# Fitting a nanobody to adenine phosphoribosyltransferase

How does a binder cover a greasy surface with charges along its edges? This site on bacterial adenine phosphoribosyltransferase offers strands rich in leucine, valine and isoleucine, flanked by arginine, aspartate and glutamate. Burying nonpolar atoms generally pays, while burying an unpartnered charge costs.

Target: MTLHKDAIQPGQRVLICDDLLATGGTIKATIELIEKLGGVVVGCAFLIELMDLHGRDKIKGYDIITLMEY

Starting nanobody: QVQLQESGGGLVQPGGSLRLSCAASGDFSSINAVGWYRQAPGHQRELVAVKTRNYPPKYTESVKGRFTISRDNARKMVYLQMNSLKPEDTAVYYCNAYRYDGYDYYFYVYDYWGQGTQVTVSS

Predicted complex (target, then binder):
Amino acid sequence: MTLHKDAIQPGQRVLICDDLLATGGTIKATIELIEKLGGVVVGCAFLIELMDLHGRDKIKGYDIITLMEY
Amino acid sequence: QVQLQESGGGLVQPGGSLRLSCAASGDFSSINAVGWYRQAPGHQRELVAVKTRNYPPKYTESVKGRFTISRDNARKMVYLQMNSLKPEDTAVYYCNAYRYDGYDYYFYVYDYWGQGTQVTVSS
């Protein structure tokens, strides 16, 4: 994911959306980038979560919604 | 759909306290995050505080330890307790509510704002 410094305004509320939550590394990196730019991550939303990979452990402190869990 | 109306602003001396209230109408229980923002003349609107459902509130650094956000679902209210007020806190304060849903392979977001209430801190 490529972000310009003007893409996130300080204090902007952000819902991060992606197709898949697996190990959580990608979502953790995305959260860190958004917060560095002054954004407020209010939730993370995924179509699919792979429960056996425990990706939620990388994003403690953030509300999560998933539509399908495997 | 949610409508928000702030109240409780006013004129106060430095070191004083105010409690802002934000009354919600409509489906408040569906709101995922509540917050307060402020805008002083000549400045952009800035975050003051945000509270999501399951985690402690987050505050901008300049208000930590002095301001407290709270949410009362039964009364459909959001509050901002402001203590130890400083002239730098002078601004119009806005209540915000943020909702998201997921269905049919899509996520939807909804952003609601009040009209604002003026807080003036001067000697």

Numbering is sequential along each chain, with no antibody scheme. All structures and binding effects here are computed, not measured. Replacements are always in the nanobody, and each variant is built on and compared with the best design so far.

## 1. Positions 102, 107 and 111

Q: What happens with glutamate in place of Gly102, proline in place of Phe107 and glutamine in place of Asp111?

A: The variant is predicted to bind far worse, with no reliable placement. In the CDR3 loop, Phe107 normally covers the target's Cys17, Ala45, Phe46, Leu47 and Leu67, while Asp111 pairs with target Arg13. Losing either the ring or the charge could be costly.

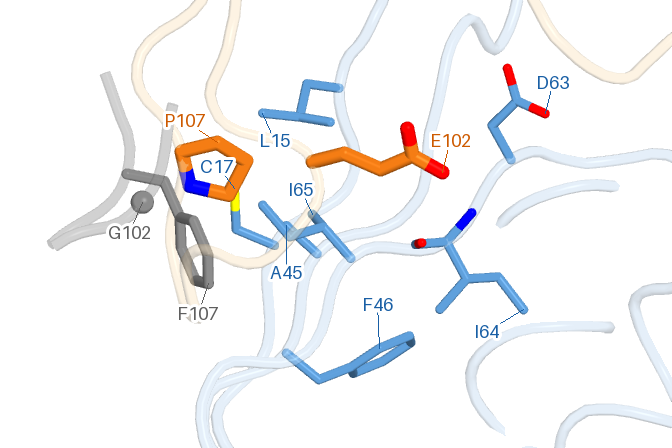
Pro107 and Glu102 overlaid on the earlier pose near target Cys17, Phe46 and Ile65, with old side chains gray, new ones orange and target residues blue. Each close-up shows one of several predicted models, with close polar atoms joined by dashes; a bond that most other predictions lack is treated as absent in the text.

## 2. Positions 54 and 58

Q: How about methionine in place of Asn54 and proline in place of Lys58?

A: This is far inferior by the score, and the binding geometry becomes uncertain. Two polar CDR2 links are removed: Asn54's hydrogen bond to target Asp63 and Lys58's salt bridge to target Glu35.

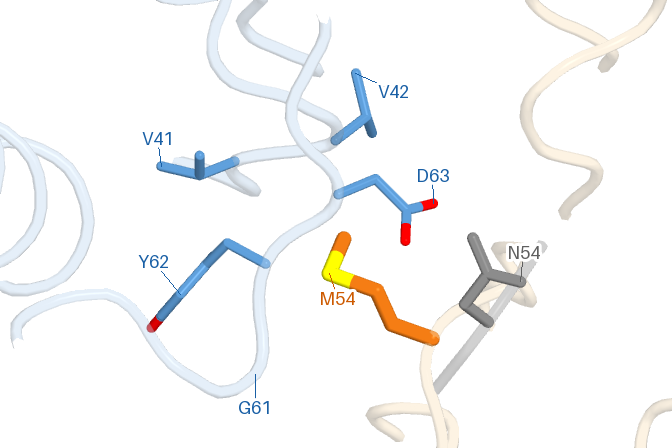
Met54 overlaid on the earlier pose near target Tyr62 and Asp63.

## 3. Positions 98, 102 and 105

Q: What follows from phenylalanine in place of Tyr98, tyrosine in place of Gly102 and histidine in place of Tyr105?

A: Predicted binding is worse. Phe98 still lies against target Arg13 and Val42, and Tyr102 reaches target Leu67, but His105 gives up target Met68. The binder's Tyr100 and Phe107 also shed some contacts, so the losses may outweigh the gains.

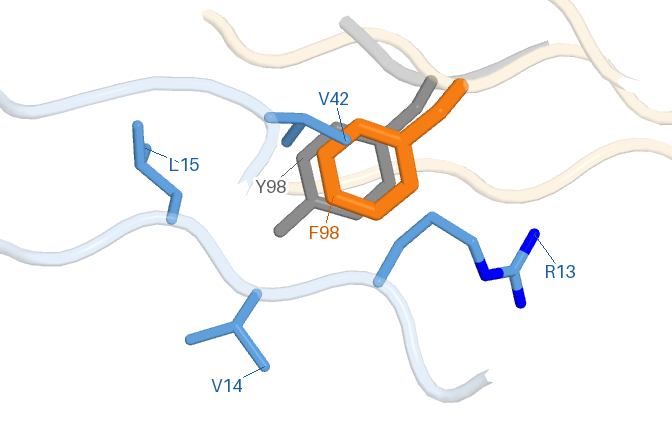
Phe98 beside target Arg13 and Val42.

## 4. Positions 54 and 58

Q: And arginine in place of Asn54, with glycine in place of Lys58?

A: The pair is computed to be highly unfavorable. Arginine might seem a natural partner for target Asp63, but no dependable complex emerges, and glycine cannot bridge to target Glu35.

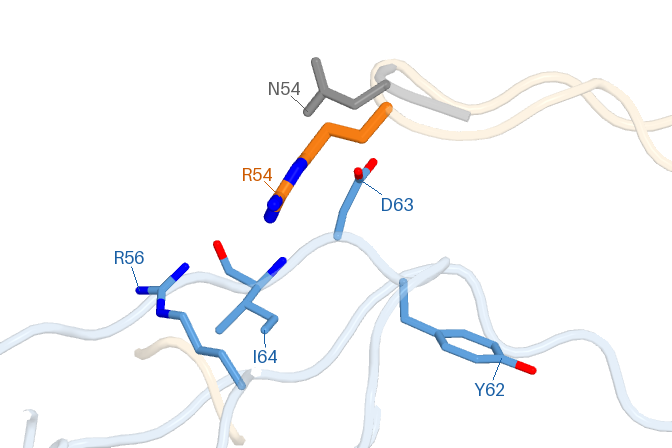
Arg54 overlaid on the earlier pose near target Tyr62 and Asp63.

## 5. Positions 50, 52 and 53

Q: What about leucine in place of Val50, serine in place of Thr52 and tyrosine in place of Arg53?

A: The variant is far inferior by the score and has no settled position. The original residues meet target Val40, Val42 and Asp63, respectively. Even modest reshaping may upset this CDR2 fit.

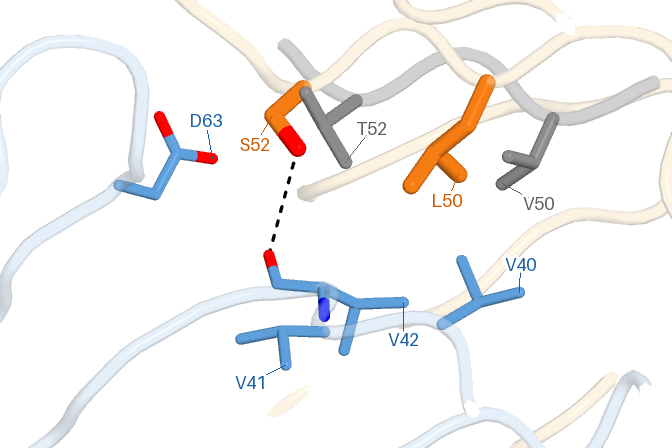
Ser52 and Leu50 with target Val40 and Val42.

## 6. Positions 55 and 111

Q: What comes of glutamine in place of Tyr55 and tryptophan in place of Asp111?

A: Much worse binding is predicted, without a trustworthy pose. Tyr55's ring no longer covers the target's Gly61–Asp63 loop, and tryptophan offers no countercharge to target Arg13.

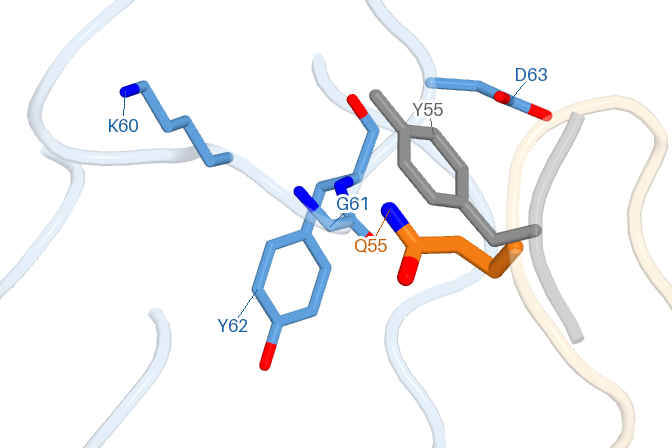
Gln55 overlaid on the earlier pose near target Gly61, Tyr62 and Asp63.

## 7. Positions 54 and 55

Q: How does glutamate in place of Asn54 fare with glycine in place of Tyr55?

A: It is predicted to bind better and becomes the best design so far. Glu54 takes over Tyr55's contacts with target Gly61, Tyr62 and Asp63, and hydrogen-bonds to Asp63 through its backbone. Gly55 forms a backbone-to-backbone hydrogen bond with target Gly61. Glycine's flexibility may allow a fit close enough to offset the neighboring negative charges of Glu54 and Asp63.

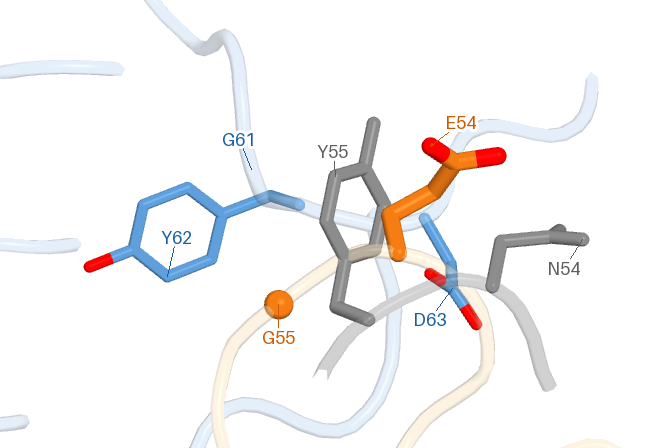
Glu54 and Gly55 beside target Gly61, Tyr62 and Asp63.

## 8. Positions 54 and 105

Q: What about leucine in place of Glu54 and threonine in place of Tyr105?

A: These are computed to be very unfavorable, leaving the docking unresolved. Leucine removes a like charge near target Asp63 but may suit that polar loop poorly. Threonine probably lacks tyrosine's reach to target Met68.

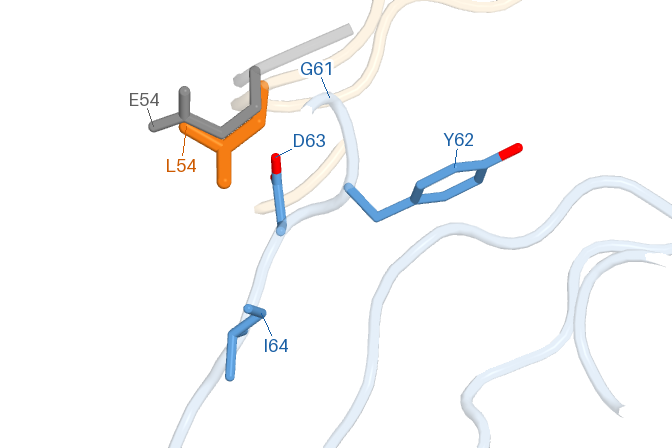
Leu54 overlaid on the earlier pose near target Gly61, Tyr62 and Asp63.

## 9. Positions 98 and 107

Q: What happens with tryptophan in place of both Tyr98 and Phe107?

A: Predicted binding is far worse, and no clear arrangement appears. Single rings already fit against target Arg13 and Val42 and the patch around target Phe46. Double rings may crowd either spot.

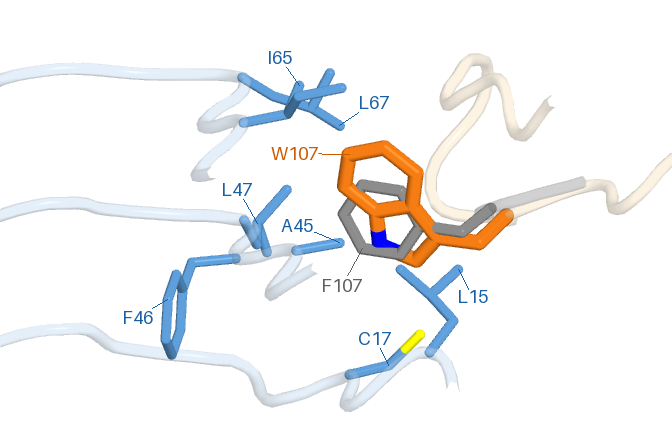
Trp107 with target Cys17, Ala45, Phe46 and Leu47.

## 10. Positions 98 and 107

Q: And phenylalanine in place of Tyr98, with proline in place of Phe107?

A: The result is far inferior by the score, with an uncertain pose. Phe98 keeps its contacts in variant 3, so suspicion falls on proline, which removes a broad ring and constrains the backbone.

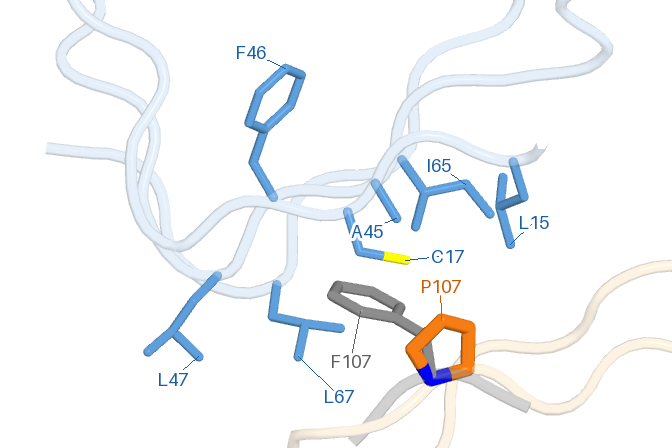
Pro107 with target Cys17, Ala45 and Phe46.

## 11. Positions 32 and 102

Q: What do isoleucine in place of Asn32 and aspartate in place of Gly102 bring?

A: The variant is predicted to bind worse. Both formerly marginal positions gain contacts: Ile32 with target Val42, and Asp102 with target Leu67. However, that sets a charge against a greasy side chain. The binder's Arg53 and Glu54 also lose their backbone hydrogen bonds to target Asp63, which a new Arg53 salt bridge may not repay.

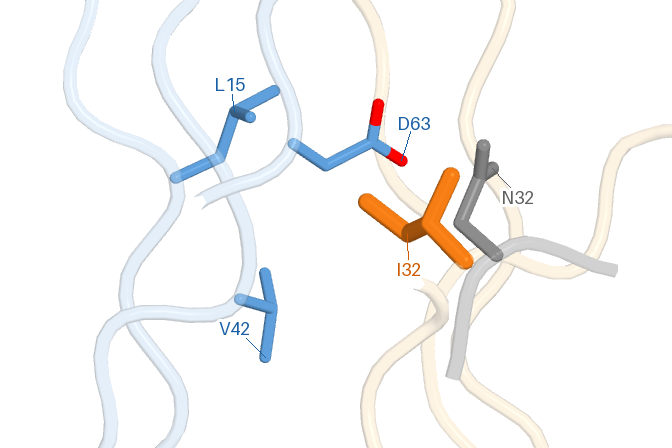
Ile32 near target Val42 and Asp63.

## 12. Positions 53 and 54

Q: How about tyrosine in place of Arg53 and aspartate in place of Glu54?

A: This is computed to be strongly unfavorable and cannot be placed reliably. Both original backbones bond to target Asp63. Removing the positive charge while shortening the acidic side chain may worsen repulsion there.

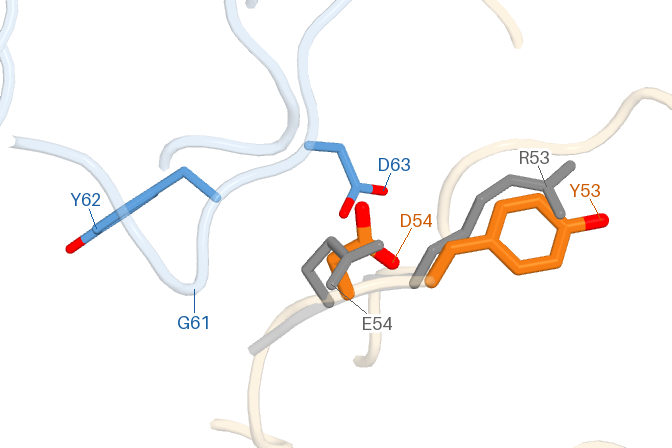
Asp54 and Tyr53 with target Gly61, Tyr62 and Asp63.

## 13. Positions 54 and 100

Q: What follows from asparagine in place of both Glu54 and Tyr100?

A: Far worse binding is predicted, with no convincing complex. Tyr100 spans target Leu15, Val42, Gly43 and Ile65, a surface that a small amide probably cannot cover. Asn54 also returns without its original neighbor, Tyr55.

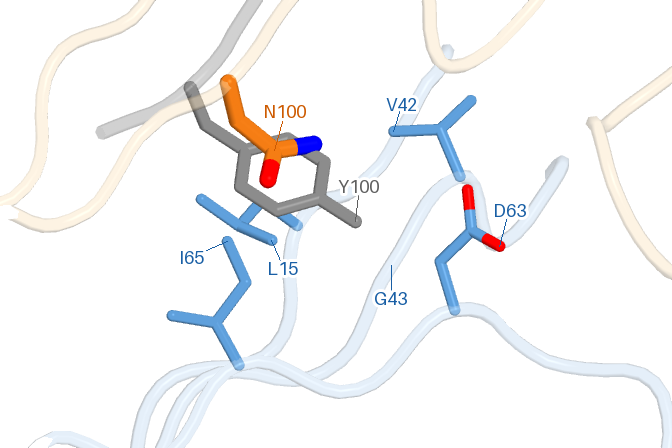
Asn100 with target Leu15, Val42 and Ile65.

## 14. Positions 58 and 98

Q: What about glutamate in place of Lys58 and valine in place of Tyr98?

A: By the score this is far inferior, and its orientation is doubtful. Glutamate could repel target Glu35, lysine's former partner, while valine offers less surface to target Arg13 and Val42.

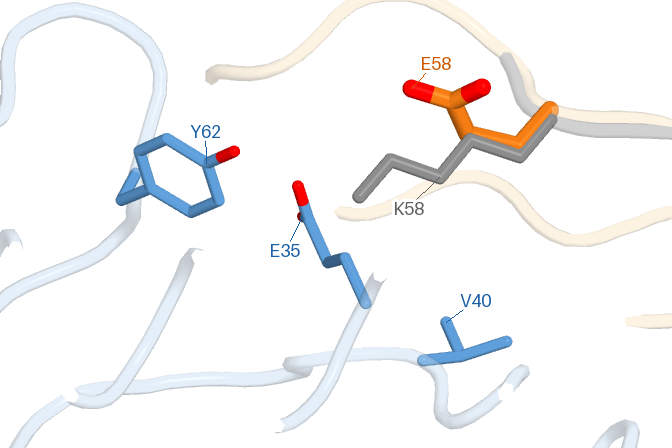
Glu58 overlaid on the earlier pose near target Glu35 and Val40.

## 15. Positions 50 and 111

Q: What comes of leucine in place of Val50 and serine in place of Asp111?

A: The combination is computed to be very unfavorable, with no dependable pose. Leucine may crowd target Val40, and serine, like the other replacements at 111, cannot form a salt bridge with target Arg13.

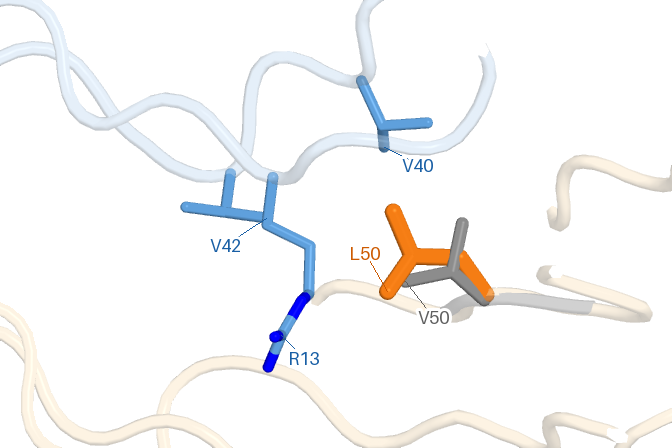
Leu50 overlaid on the earlier pose near target Val40 and Val42.

## 16. Positions 54, 100 and 107

Q: How does arginine in place of both Glu54 and Tyr100 fare with valine in place of Phe107?

A: It is predicted to bind much worse, and the interface is undefined. Two rings leave the target's nonpolar strands and a charge arrives there, probably obscuring any attraction between Arg54 and target Asp63.

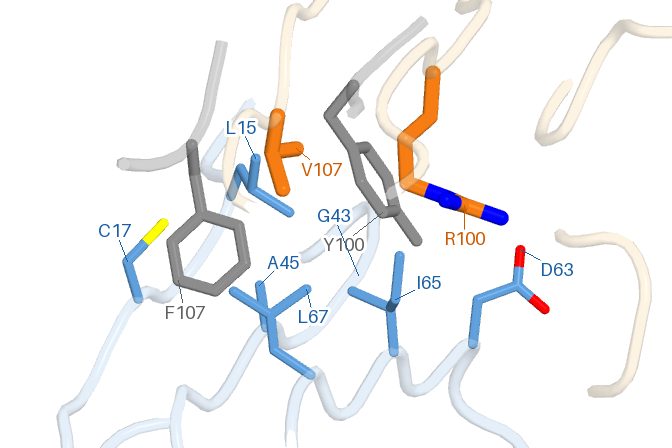
Val107 and Arg100 with target Leu15, Cys17 and Ile65.

## 17. Positions 33, 101 and 102

Q: What happens with valine in place of Ala33, glycine in place of Asp101 and isoleucine in place of Gly102?

A: The variant is superior by the score, and all three replacements carry forward. Val33 stays against target Val42, and position 101 still only grazes target Ile65. Ile102 rests on target Ile65, Thr66 and Leu67, which glycine scarcely reached, and the binder's Tyr105 gains Leu67 too. This nonpolar contact plausibly outweighs losses at the binder's Tyr37 and Val50, though no replacement is tested alone.

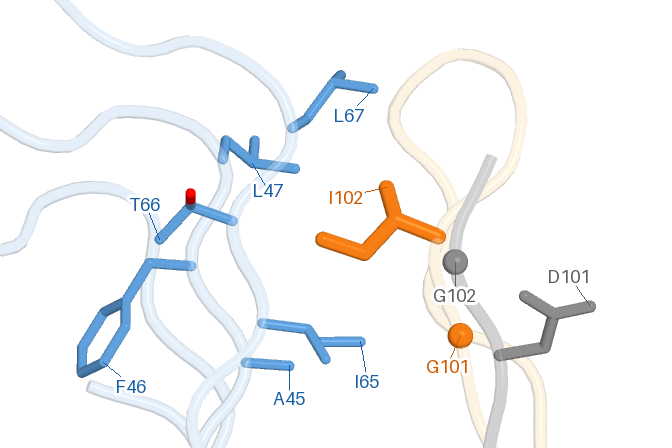
Ile102 and Gly101 near target Ile65, Thr66 and Leu67.

## 18. Positions 58 and 106

Q: What about tyrosine in place of Lys58 and histidine in place of Tyr106?

A: Predicted binding is better, so both are kept. Position 58 trades its salt bridge with target Glu35 for ring contact with target Val40, and covering that valine may be worth more than the ion pair. Position 106 makes no lasting contact before or after, so its share is unexplained.

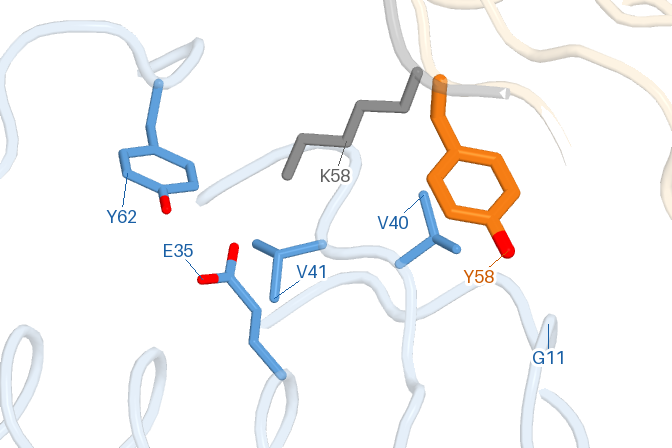
Tyr58 near target Glu35 and Val40.

## 19. Positions 58 and 100

Q: And proline in place of Tyr58, with arginine in place of Tyr100?

A: These are computed to be highly unfavorable, with no secure placement. Proline removes the ring from target Val40, and arginine brings a charge to where Tyr100 covered target Leu15 and Ile65.

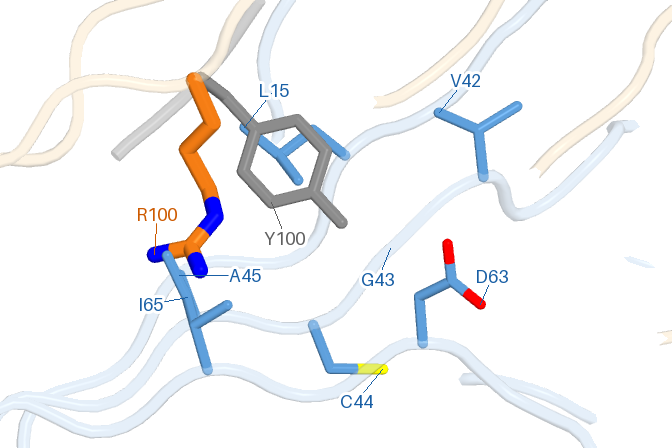
Arg100 overlaid on the earlier pose near target Leu15 and Ile65.

## What the target asks of a binder

Variant 18 is the overall best, far superior to the start by the score and with a confidently modelled interface. It carries Val33, Glu54, Gly55, Tyr58, Gly101, Ile102 and His106.

Final nanobody: QVQLQESGGGLVQPGGSLRLSCAASGDFSSINVVGWYRQAPGHQRELVAVKTREGPPYYTESVKGRFTISRDNARKMVYLQMNSLKPEDTAVYYCNAYRYGIYDYHFYVYDYWGQGTQVTVSS

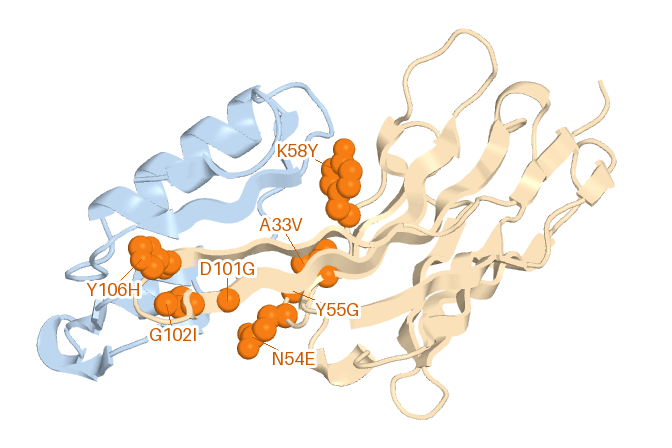
The final complex, with the target pale blue, the nanobody pale orange and side chains that differ from the start as orange spheres.

Because replacements come in groups, lessons about single positions remain inferences. The predictions favor nonpolar coverage from CDR3: Phe107 on target Cys17 and Ala45–Leu47, Tyr100 on target Leu15 and Ile65, and Tyr105 on target Leu67 and Met68, with a branched aliphatic residue at 102. The binder's Val33, Thr52 and Tyr98 cover target Val42, while its Tyr58 and framework Leu47 cover target Val40.

At the edges, the predictions favor Asp111 and Asn96 as polar partners for target Arg13, and Arg53 and Glu54, followed by a flexible Gly55, for backbone hydrogen bonds to target Asp63. They argue against charges at 100 or 102, proline at 58 or 107, shrinking or enlarging the rings at 98 and 107, and giving up the acid at 111.